Engineer: The target is an HMA domain-containing protein from Bacilli, with this sequence: MAEETIFVNDATSEKPIQEIERLLHQLDGIERVLLDTSDGEIKVEFDDEKISIEQIVNTLKQHNFC

The starting antibody Fv, numbered sequentially along each chain, is: VH: EVQLVQSGAEVKKPGASVKVSCKASGYNFDVHIIHWVRQAPGQGLEWIGGIFPAFGTTKYRQKFQGRVTMTADTSTSTVYMELSSLRSEDTAVYYCARDGGRSSSSDDNEILGVWGQGTLVTVSS VL: DVQVTQSPSSLSASVGDRVTITCRSSQSLLSSSGRNLLSWYLHKPGKAPQLLIYEGSNRASGVPDRFSGSGSGTDFTLTISSLQPEDFATYYCMQDYSTPFTFGQGTKVEIK

This is the structural model for those sequences.
Amino acid sequence: MAEETIFVNDATSEKPIQEIERLLHQLDGIERVLLDTSDGEIKVEFDDEKISIEQIVNTLKQHNFC
Amino acid sequence: EVQLVQSGAEVKKPGASVKVSCKASGYNFDVHIIHWVRQAPGQGLEWIGGIFPAFGTTKYRQKFQGRVTMTADTSTSTVYMELSSLRSEDTAVYYCARDGGRSSSSDDNEILGVWGQGTLVTVSS
Amino acid sequence: DVQVTQSPSSLSASVGDRVTITCRSSQSLLSSSGRNLLSWYLHKPGKAPQLLIYEGSNRASGVPDRFSGSGSGTDFTLTISSLQPEDFATYYCMQDYSTPFTFGQGTKVEIK
């Protein structure tokens, strides 16, 4: 079990933060997604035996959240 | 072994800029935030900001917004903090520190668990 | 911004004494995952800060067991059960609940 923090752009109109949570929860191994909409800070709790932080970051890149 | 090694001390005049480097090793640089914290003489610790290297996304304390720029070079595993329009009040030791996250499989996954050695920046008129 | 305030600002103690330092946050630091996003650091002149406690109560790797953290939400305590000569330092709490991250003003512990 792991938790990592990611900074995203704080322009929420360009990147609806709710889409990040829904997208990540579709991935096998994601336990919790903690969004701080005021900061643009995302904390992701995941089973690192099932998914890596690199896969999470790549998923966000593929969906234009960075 | 996770390490952060910073560039050497700097002496600057008011109005100049300084760029401090922080080279990381021993972990996946791209996916852990590097924070910058300073301590001026006789003062407490002050968070300046941080950078997520894979995206190049940054957060800065508002008082530094417009004067600080953080960048990351993933090919060399190095972050840089540039502070412009220096004043005597910017005299401080500047530290980088790694946001390690949390993992049950790693010993050094703590918020600000690993720090660079510090870089003294002296601004004198 | 979330503010954290330490008490006391300084203290003097003898080797072997039990020392307590408190940190109070302007809002709850308890994340939705149930983690207290508060950490404690030891800082000596000329050295980088050293993490002692993370997530309110977890001792960092290599930190002696005389250091313990307790509390939840808004009120947190760092305890040194038996003060040693090497423990003279300034101690800081920090919140990482939201940016900007903020430190307490520090508590200077002096050894007699």
């Amino acid at each position: 079990m792991a938790e990592e923090t990611i900074f995203v752009n704080d322009a929420t109109s360009e990147k609806p933060i709710q889409e990040i949570e829904r997208l990540l929860h579709q991935l096998d191994g994601i336990e919790r997604v903690l969004l701080d909409t005021s900061d643009g800070e995302i904390k992701v709790e995941f089973d690192d035996e099932k998914i890596s932080i690199e896969q999470i970051v790549n998923t966000l890149k593929q969906h234009n959240f960075c | 072994e996770v390490q952060l090694v910073q560039s050497g001390a700097e002496v600057k005049k008011p109005g100049a800029s300084v760029k401090v480097s922080c080279k990381a090793s021993g972990y996946n640089f791209d996916v852990h935030i590097i924070h910058w914290v300073r301590q001026a003489p006789g003062q407490g610790l002050e968070w300046i900001g941080g950078i997520f290297p894979a995206f190049g996304t940054t957060k800065y304390r508002q008082k530094f917004q417009g004067r600080v720029t953080m960048t990351a070079d993933t090919s060399t595993s190095t972050v840089y903090m540039e502070l412009s329009s220096l004043r005597s009040e910017d005299t401080a030791v500047y530290y980088c520190a790694r946001d390690g996250g949390r993992s049950s499989s790693s010993d050094d996954n703590e918020i600000l668990g690993v720090w660079g050695q510090g870089t003294l920046v002296t601004v004198s008129s | 911004d979330v503010q954290v305030t330490q008490s006391p600002s300084s203290l003097s103690a003898s080797v072997g004494d039990r020392v307590t330092i408190t940190c109070r946050s302007s809002q709850s630091l308890l994340s939705s995952s149930g983690r207290n996003l508060l950490s404690w650091y030891l800082h000596k002149p000329g050295k980088a800060p050293q993490l002692l406690i993370y997530e309110g109560s977890n001792r960092a790797s290599g930190v002696p067991d005389r250091f313990s953290g307790s509390g939840s939400g808004t009120d947190f305590t760092l305890t040194i059960s038996s003060l040693q000569p090497e423990d003279f330092a300034t101690y800081y709490c920090m919140q990482d609940y939201s940016t900007p991250f903020t430190f307490g003003q520090g508590t200077k512990v002096e050894i007699k």

Analyst: All structures and effects on binding here are computed predictions, and none is measured.

Engineer: What happens with light D96H and F101L, both in CDR-L3?

Analyst: The modelled interface improves, and this variant becomes the template. Light D96 only grazes target K43, whereas H96 hydrogen-bonds to it through its backbone. Light F101 brushes target E41, while L101 has no lasting contact, and heavy K59 stops resting against target G40. The new bond may outweigh these losses, but neither substitution can be credited alone.

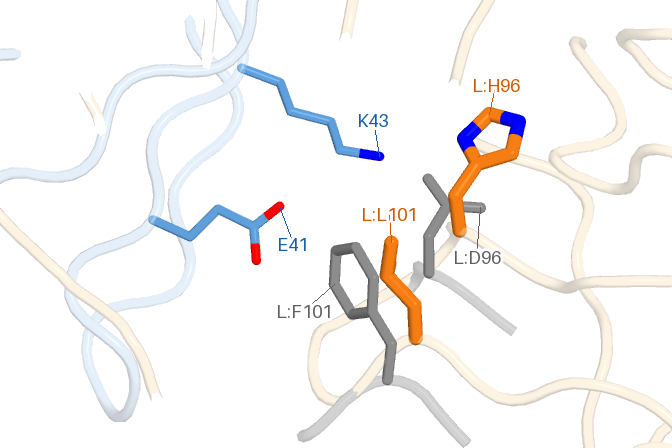
Light D96H and F101L appear with target E41 and K43, old side chains in gray, new ones in orange and target residues in blue. Each close-up shows one of several predicted models, with close polar atoms joined by dashes; the discussion ignores those that don't recur across predictions.

Engineer: How about heavy I33T in CDR-H1 with heavy G101A in CDR-H3?

Analyst: Predicted affinity is far lower. Heavy I33 lies against target T5 and F7; threonine keeps the F7 contact and hydrogen-bonds to the T5 backbone. Heavy G101 skims target E3 and E4, while alanine meets A2 and forms a backbone bond with E3, which heavy R102 loses.

Heavy F52 also parts from target F7, and heavy K59 trades its bond to target D39 for a salt bridge with E41. Heavy D99 bonds to target T5 but comes close to the similarly charged E4. Poorer hydrophobic packing and charge repulsion may explain the result, though the two substitutions cannot be separated.

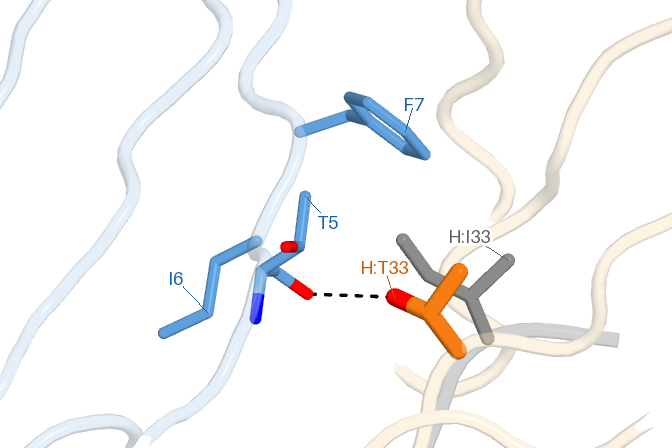
Heavy I33T is shown with target T5, I6 and F7.

Engineer: What does heavy R102I do in CDR-H3?

Analyst: It is predicted to weaken binding greatly. In the template, heavy R102 pairs its backbone with that of target E3. The variant cannot be placed reliably, so its contacts are unknown. A branched, nonpolar side chain may suit this acidic neighbourhood less well than a flexible, positive one.

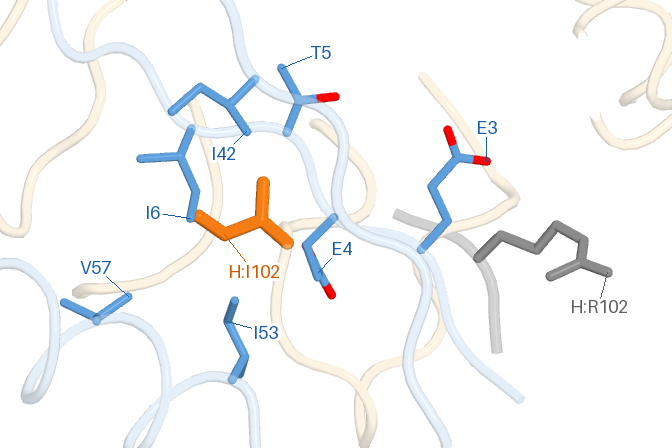
Heavy R102I is overlaid on the template's pose, with target residues including E3, E4 and T5.

Engineer: And heavy R102Q together with heavy S104D?

Analyst: That pair is expected to make a much weaker binder. The backbone bonds from heavy R102 to target E3 and from heavy S104 to target M1 disappear, and neither replacement holds a contact. Heavy S103 and S105 lose their bonds to target D48, and heavy F55 leaves target V8. Removing a positive charge while adding a negative one plausibly pushes the loop away from this acidic surface.

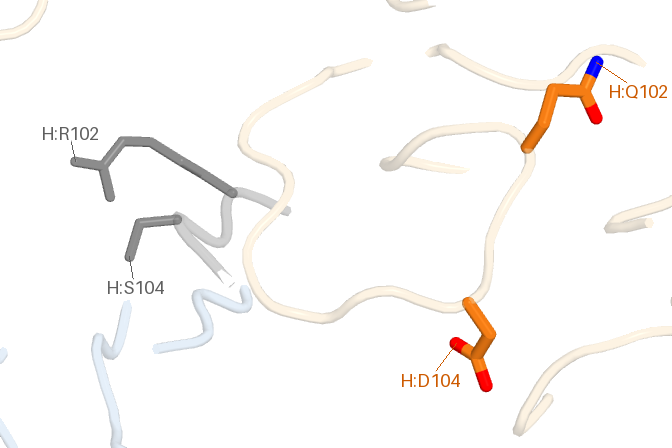
Heavy R102Q and S104D are shown with the old binder overlaid on the new pose and no target residue near enough to draw.

Engineer: What about heavy R102Y?

Analyst: The variant is predicted to bind more weakly. Tyrosine retains the backbone bond with target E3 and adds packing against M1, but heavy H32 loses its hydrogen bond to target E4. Keeping the backbone pairing is evidently not enough. Every replacement at heavy 102 removes the positive charge, which suggests that the charge contributes.

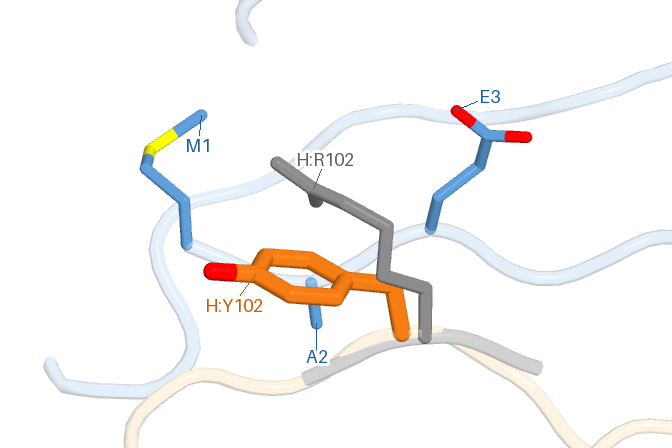
Heavy R102Y appears beside target M1, A2 and E3.

Engineer: How does heavy G101N fare with heavy S104H?

Analyst: The modelled interface deteriorates sharply. In the template, heavy G101 lightly touches target E3 and E4, and heavy S104 shares a backbone bond with target M1. No dependable arrangement emerges for the variant. Larger side chains may crowd the loop, but either substitution could be responsible.

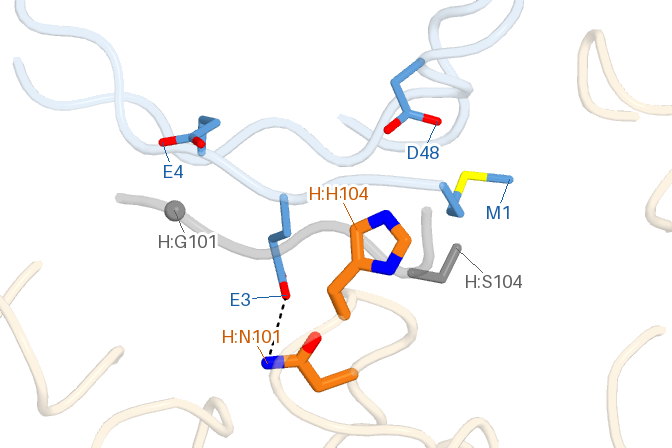
Heavy G101N and S104H are drawn with target M1, E3, E4 and D48.

Engineer: In CDR-H2, what is the effect of heavy F52S?

Analyst: Predicted affinity is much lower. The phenylalanine ring sits against a hydrophobic patch formed by target I6, F7 and V57. With serine, the binding geometry is uncertain. A small polar side chain probably cannot cover that patch.

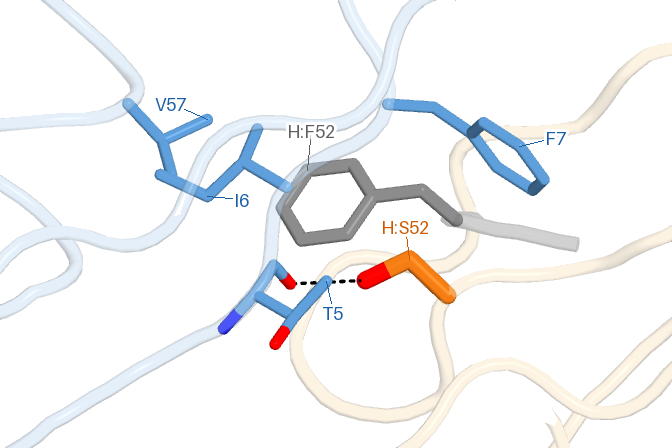
Heavy F52S is shown with target T5, I6, F7 and V57.

Engineer: Back in CDR-H3, what about heavy S104G?

Analyst: It is expected to give a weaker binder. Glycine makes the same backbone bond with target M1 as serine, so the contacts do not explain the decline. Extra loop flexibility is one possible cost.

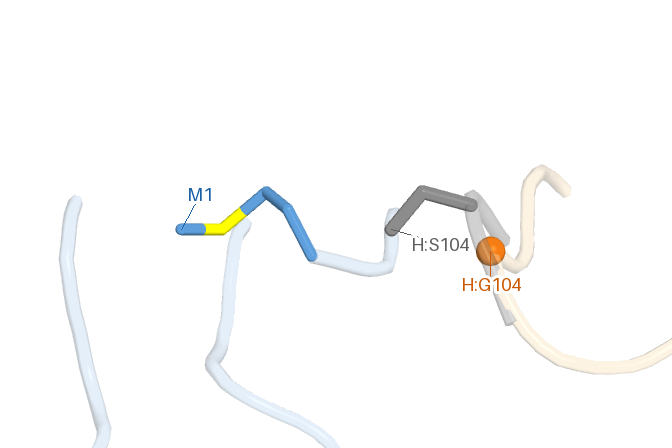
Heavy S104G appears next to target M1.

Engineer: What does heavy F52W do?

Analyst: This variant is predicted to bind far more weakly. Its placement is too uncertain to tell whether any of phenylalanine's packing with target I6, F7 and V57 survives. Tryptophan is aromatic too, but larger, so together with serine it suggests that size and shape matter as well as hydrophobicity.

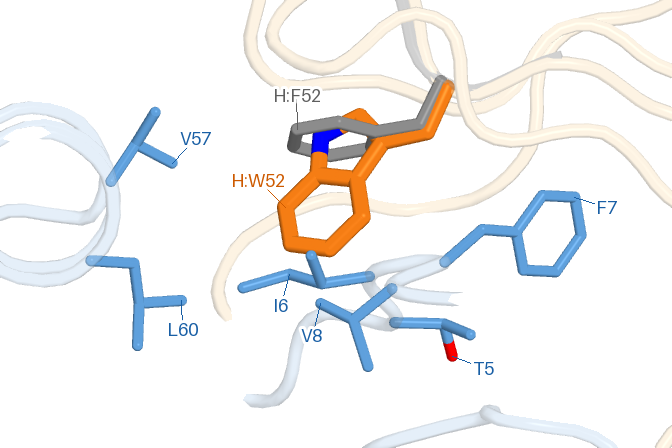
Heavy F52W is overlaid on the template's pose, with target residues including I6, F7, V57 and L60.

Engineer: And light Y97Q in CDR-L3?

Analyst: It is predicted to weaken binding severely. Light Y97 makes only glancing contact with target K43, and the glutamine variant has no trustworthy pose. So faint a contact does not account for the loss; the ring might help support the neighbouring loops.

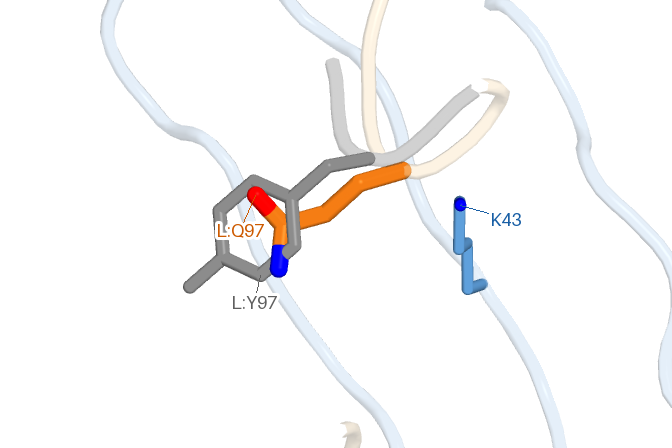
Light Y97Q is overlaid on the template's pose beside target K43.

Engineer: What comes of heavy K59T in CDR-H2?

Analyst: The modelled interface deteriorates greatly. Lysine lies along target F7, D39 and E41 and hydrogen-bonds to the D39 backbone. Threonine keeps that bond and the F7 contact but gives up packing with the acidic residues. Light Y97 gains a backbone bond to target K43, while heavy H32 loses its bond to target E4. Lysine's reach and charge probably suit this spot better.

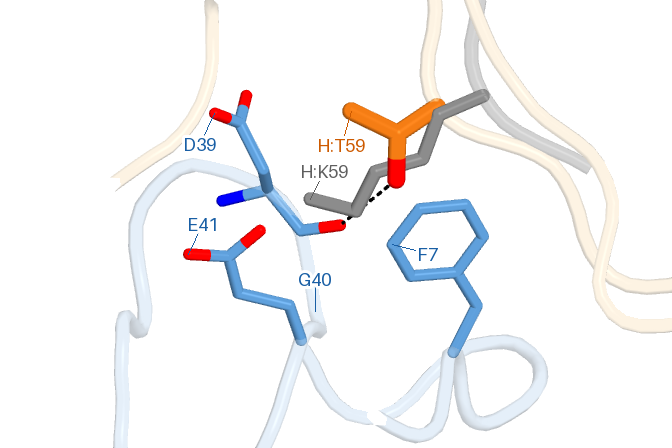
Heavy K59T is drawn with target F7, D39, G40 and E41.

Engineer: How about heavy F52P?

Analyst: Predicted affinity is far lower. Proline removes the ring that covers target I6, F7 and V57 and constrains the loop backbone, and no reliable complex results. As with serine and tryptophan, the likely lesson is that this patch fits phenylalanine closely.

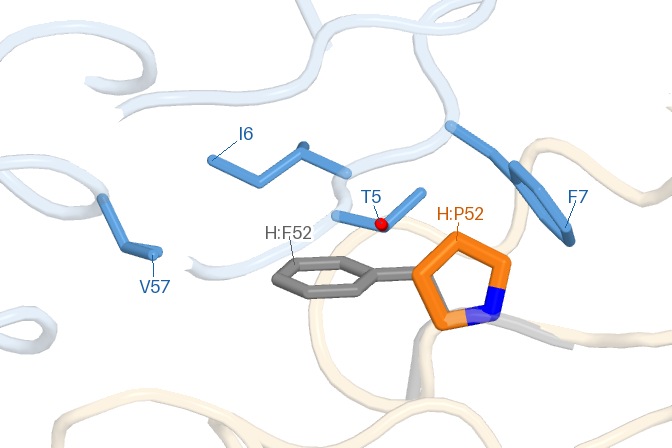
Heavy F52P is overlaid on the template's pose with target T5, I6, F7 and V57.

Engineer: What happens with heavy D99H in CDR-H3?

Analyst: The variant is predicted to bind more tightly and becomes the template. Aspartate only skims target E4 and T5, whereas histidine both hydrogen-bonds to T5 and rests against it. Heavy N109 gains a bond to the target E3 backbone, and light L37 meets target K43.

Meanwhile, heavy R102, S103 and S104 lose their bonds to target E3, D48 and M1, respectively, so those bonds appear dispensable here. The gain may come from the closer fit to target T5 and from removing a negative charge near E4.

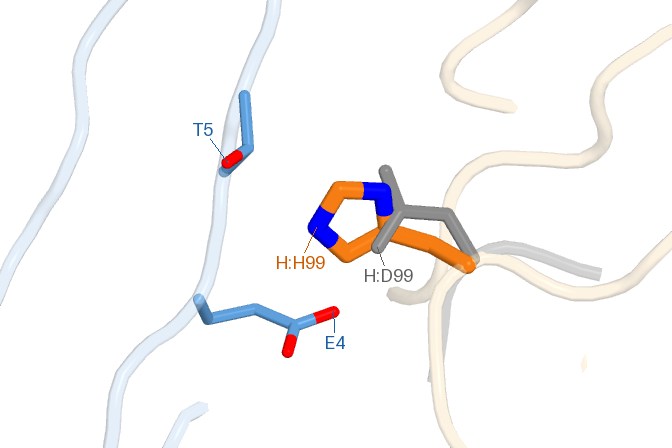
Heavy D99H is shown with target E4 and T5.

Engineer: What about heavy G100R, at the adjacent position?

Analyst: It is predicted to strengthen binding and is carried into the template. Glycine has no persistent contact, and arginine merely brushes target E4. Around it, however, heavy G101 and S104 gain bonds from their backbones to target E4 and D48, respectively. Heavy R102 recovers its backbone pairing with target E3, as heavy N109 loses its bond there. Arginine may act by reshaping the loop and complementing the nearby acidic residues.

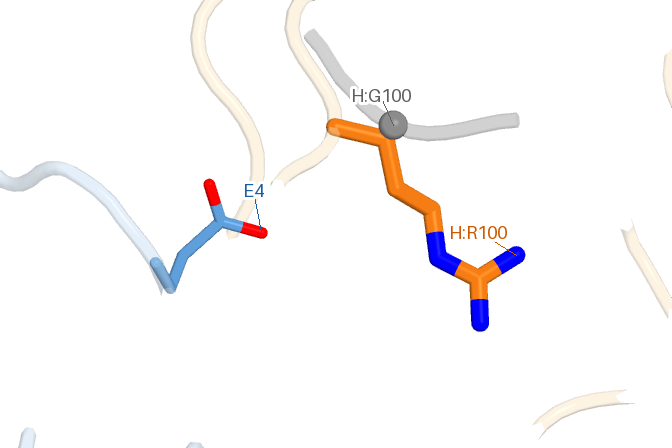
Heavy G100R appears beside target E4.

Engineer: And heavy I51F in CDR-H2?

Analyst: Predicted affinity is essentially unchanged, so the template keeps isoleucine. Either side chain only grazes target F7, which suggests that the added ring finds nothing more to engage.

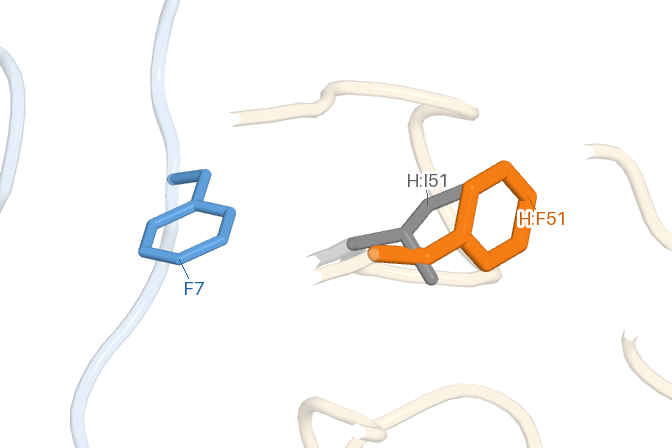
Heavy I51F is drawn with target F7.

Engineer: Which design comes out best overall?

Analyst: The one carrying light D96H and F101L with heavy D99H and G100R. It is expected to be a much stronger binder than the starting design, and its interface is modelled with confidence. Its sequence is: VH: EVQLVQSGAEVKKPGASVKVSCKASGYNFDVHIIHWVRQAPGQGLEWIGGIFPAFGTTKYRQKFQGRVTMTADTSTSTVYMELSSLRSEDTAVYYCARHRGRSSSSDDNEILGVWGQGTLVTVSS VL: DVQVTQSPSSLSASVGDRVTITCRSSQSLLSSSGRNLLSWYLHKPGKAPQLLIYEGSNRASGVPDRFSGSGSGTDFTLTISSLQPEDFATYYCMQHYSTPLTFGQGTKVEIK

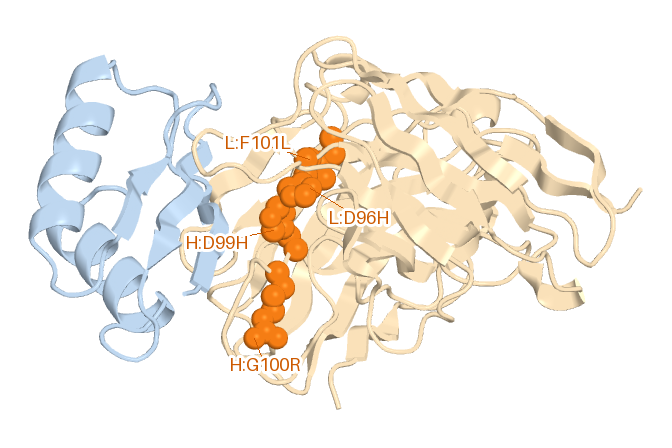
The whole final complex shows the target in pale blue, the binder in pale orange and the side chains that differ from the start as orange spheres.

Engineer: What does this target want from a binder?

Analyst: The predictions favor hydrophobic cover for the surface around target I6, F7 and V57. Phenylalanine at heavy 52 sits on that patch, flanked by heavy V31 and I33, while heavy F55 extends the cover toward target L60 and C66. Alongside, heavy T57 bonds to the target F7 backbone, and the long, positive heavy K59 reaches the backbone of target D39.

Near target E3, E4, E45 and D48, they favor positive charge and backbone hydrogen bonding. That means arginine at heavy 100 and 102, with histidine at heavy 99 against target T5. In the final model, heavy R102 and light R35 form salt bridges with target E45. Heavy 104 does best as serine, and heavy 101 is safest as glycine, although it changes only in paired substitutions. On the light chain, the predictions favor H96 with L101, and tyrosine at 97, which ends up against target T37.

They argue against resizing heavy F52, replacing heavy K59 or R102 with neutral residues, removing the light Y97 ring and, more tentatively, placing acidic side chains on the target-facing part of CDR-H3.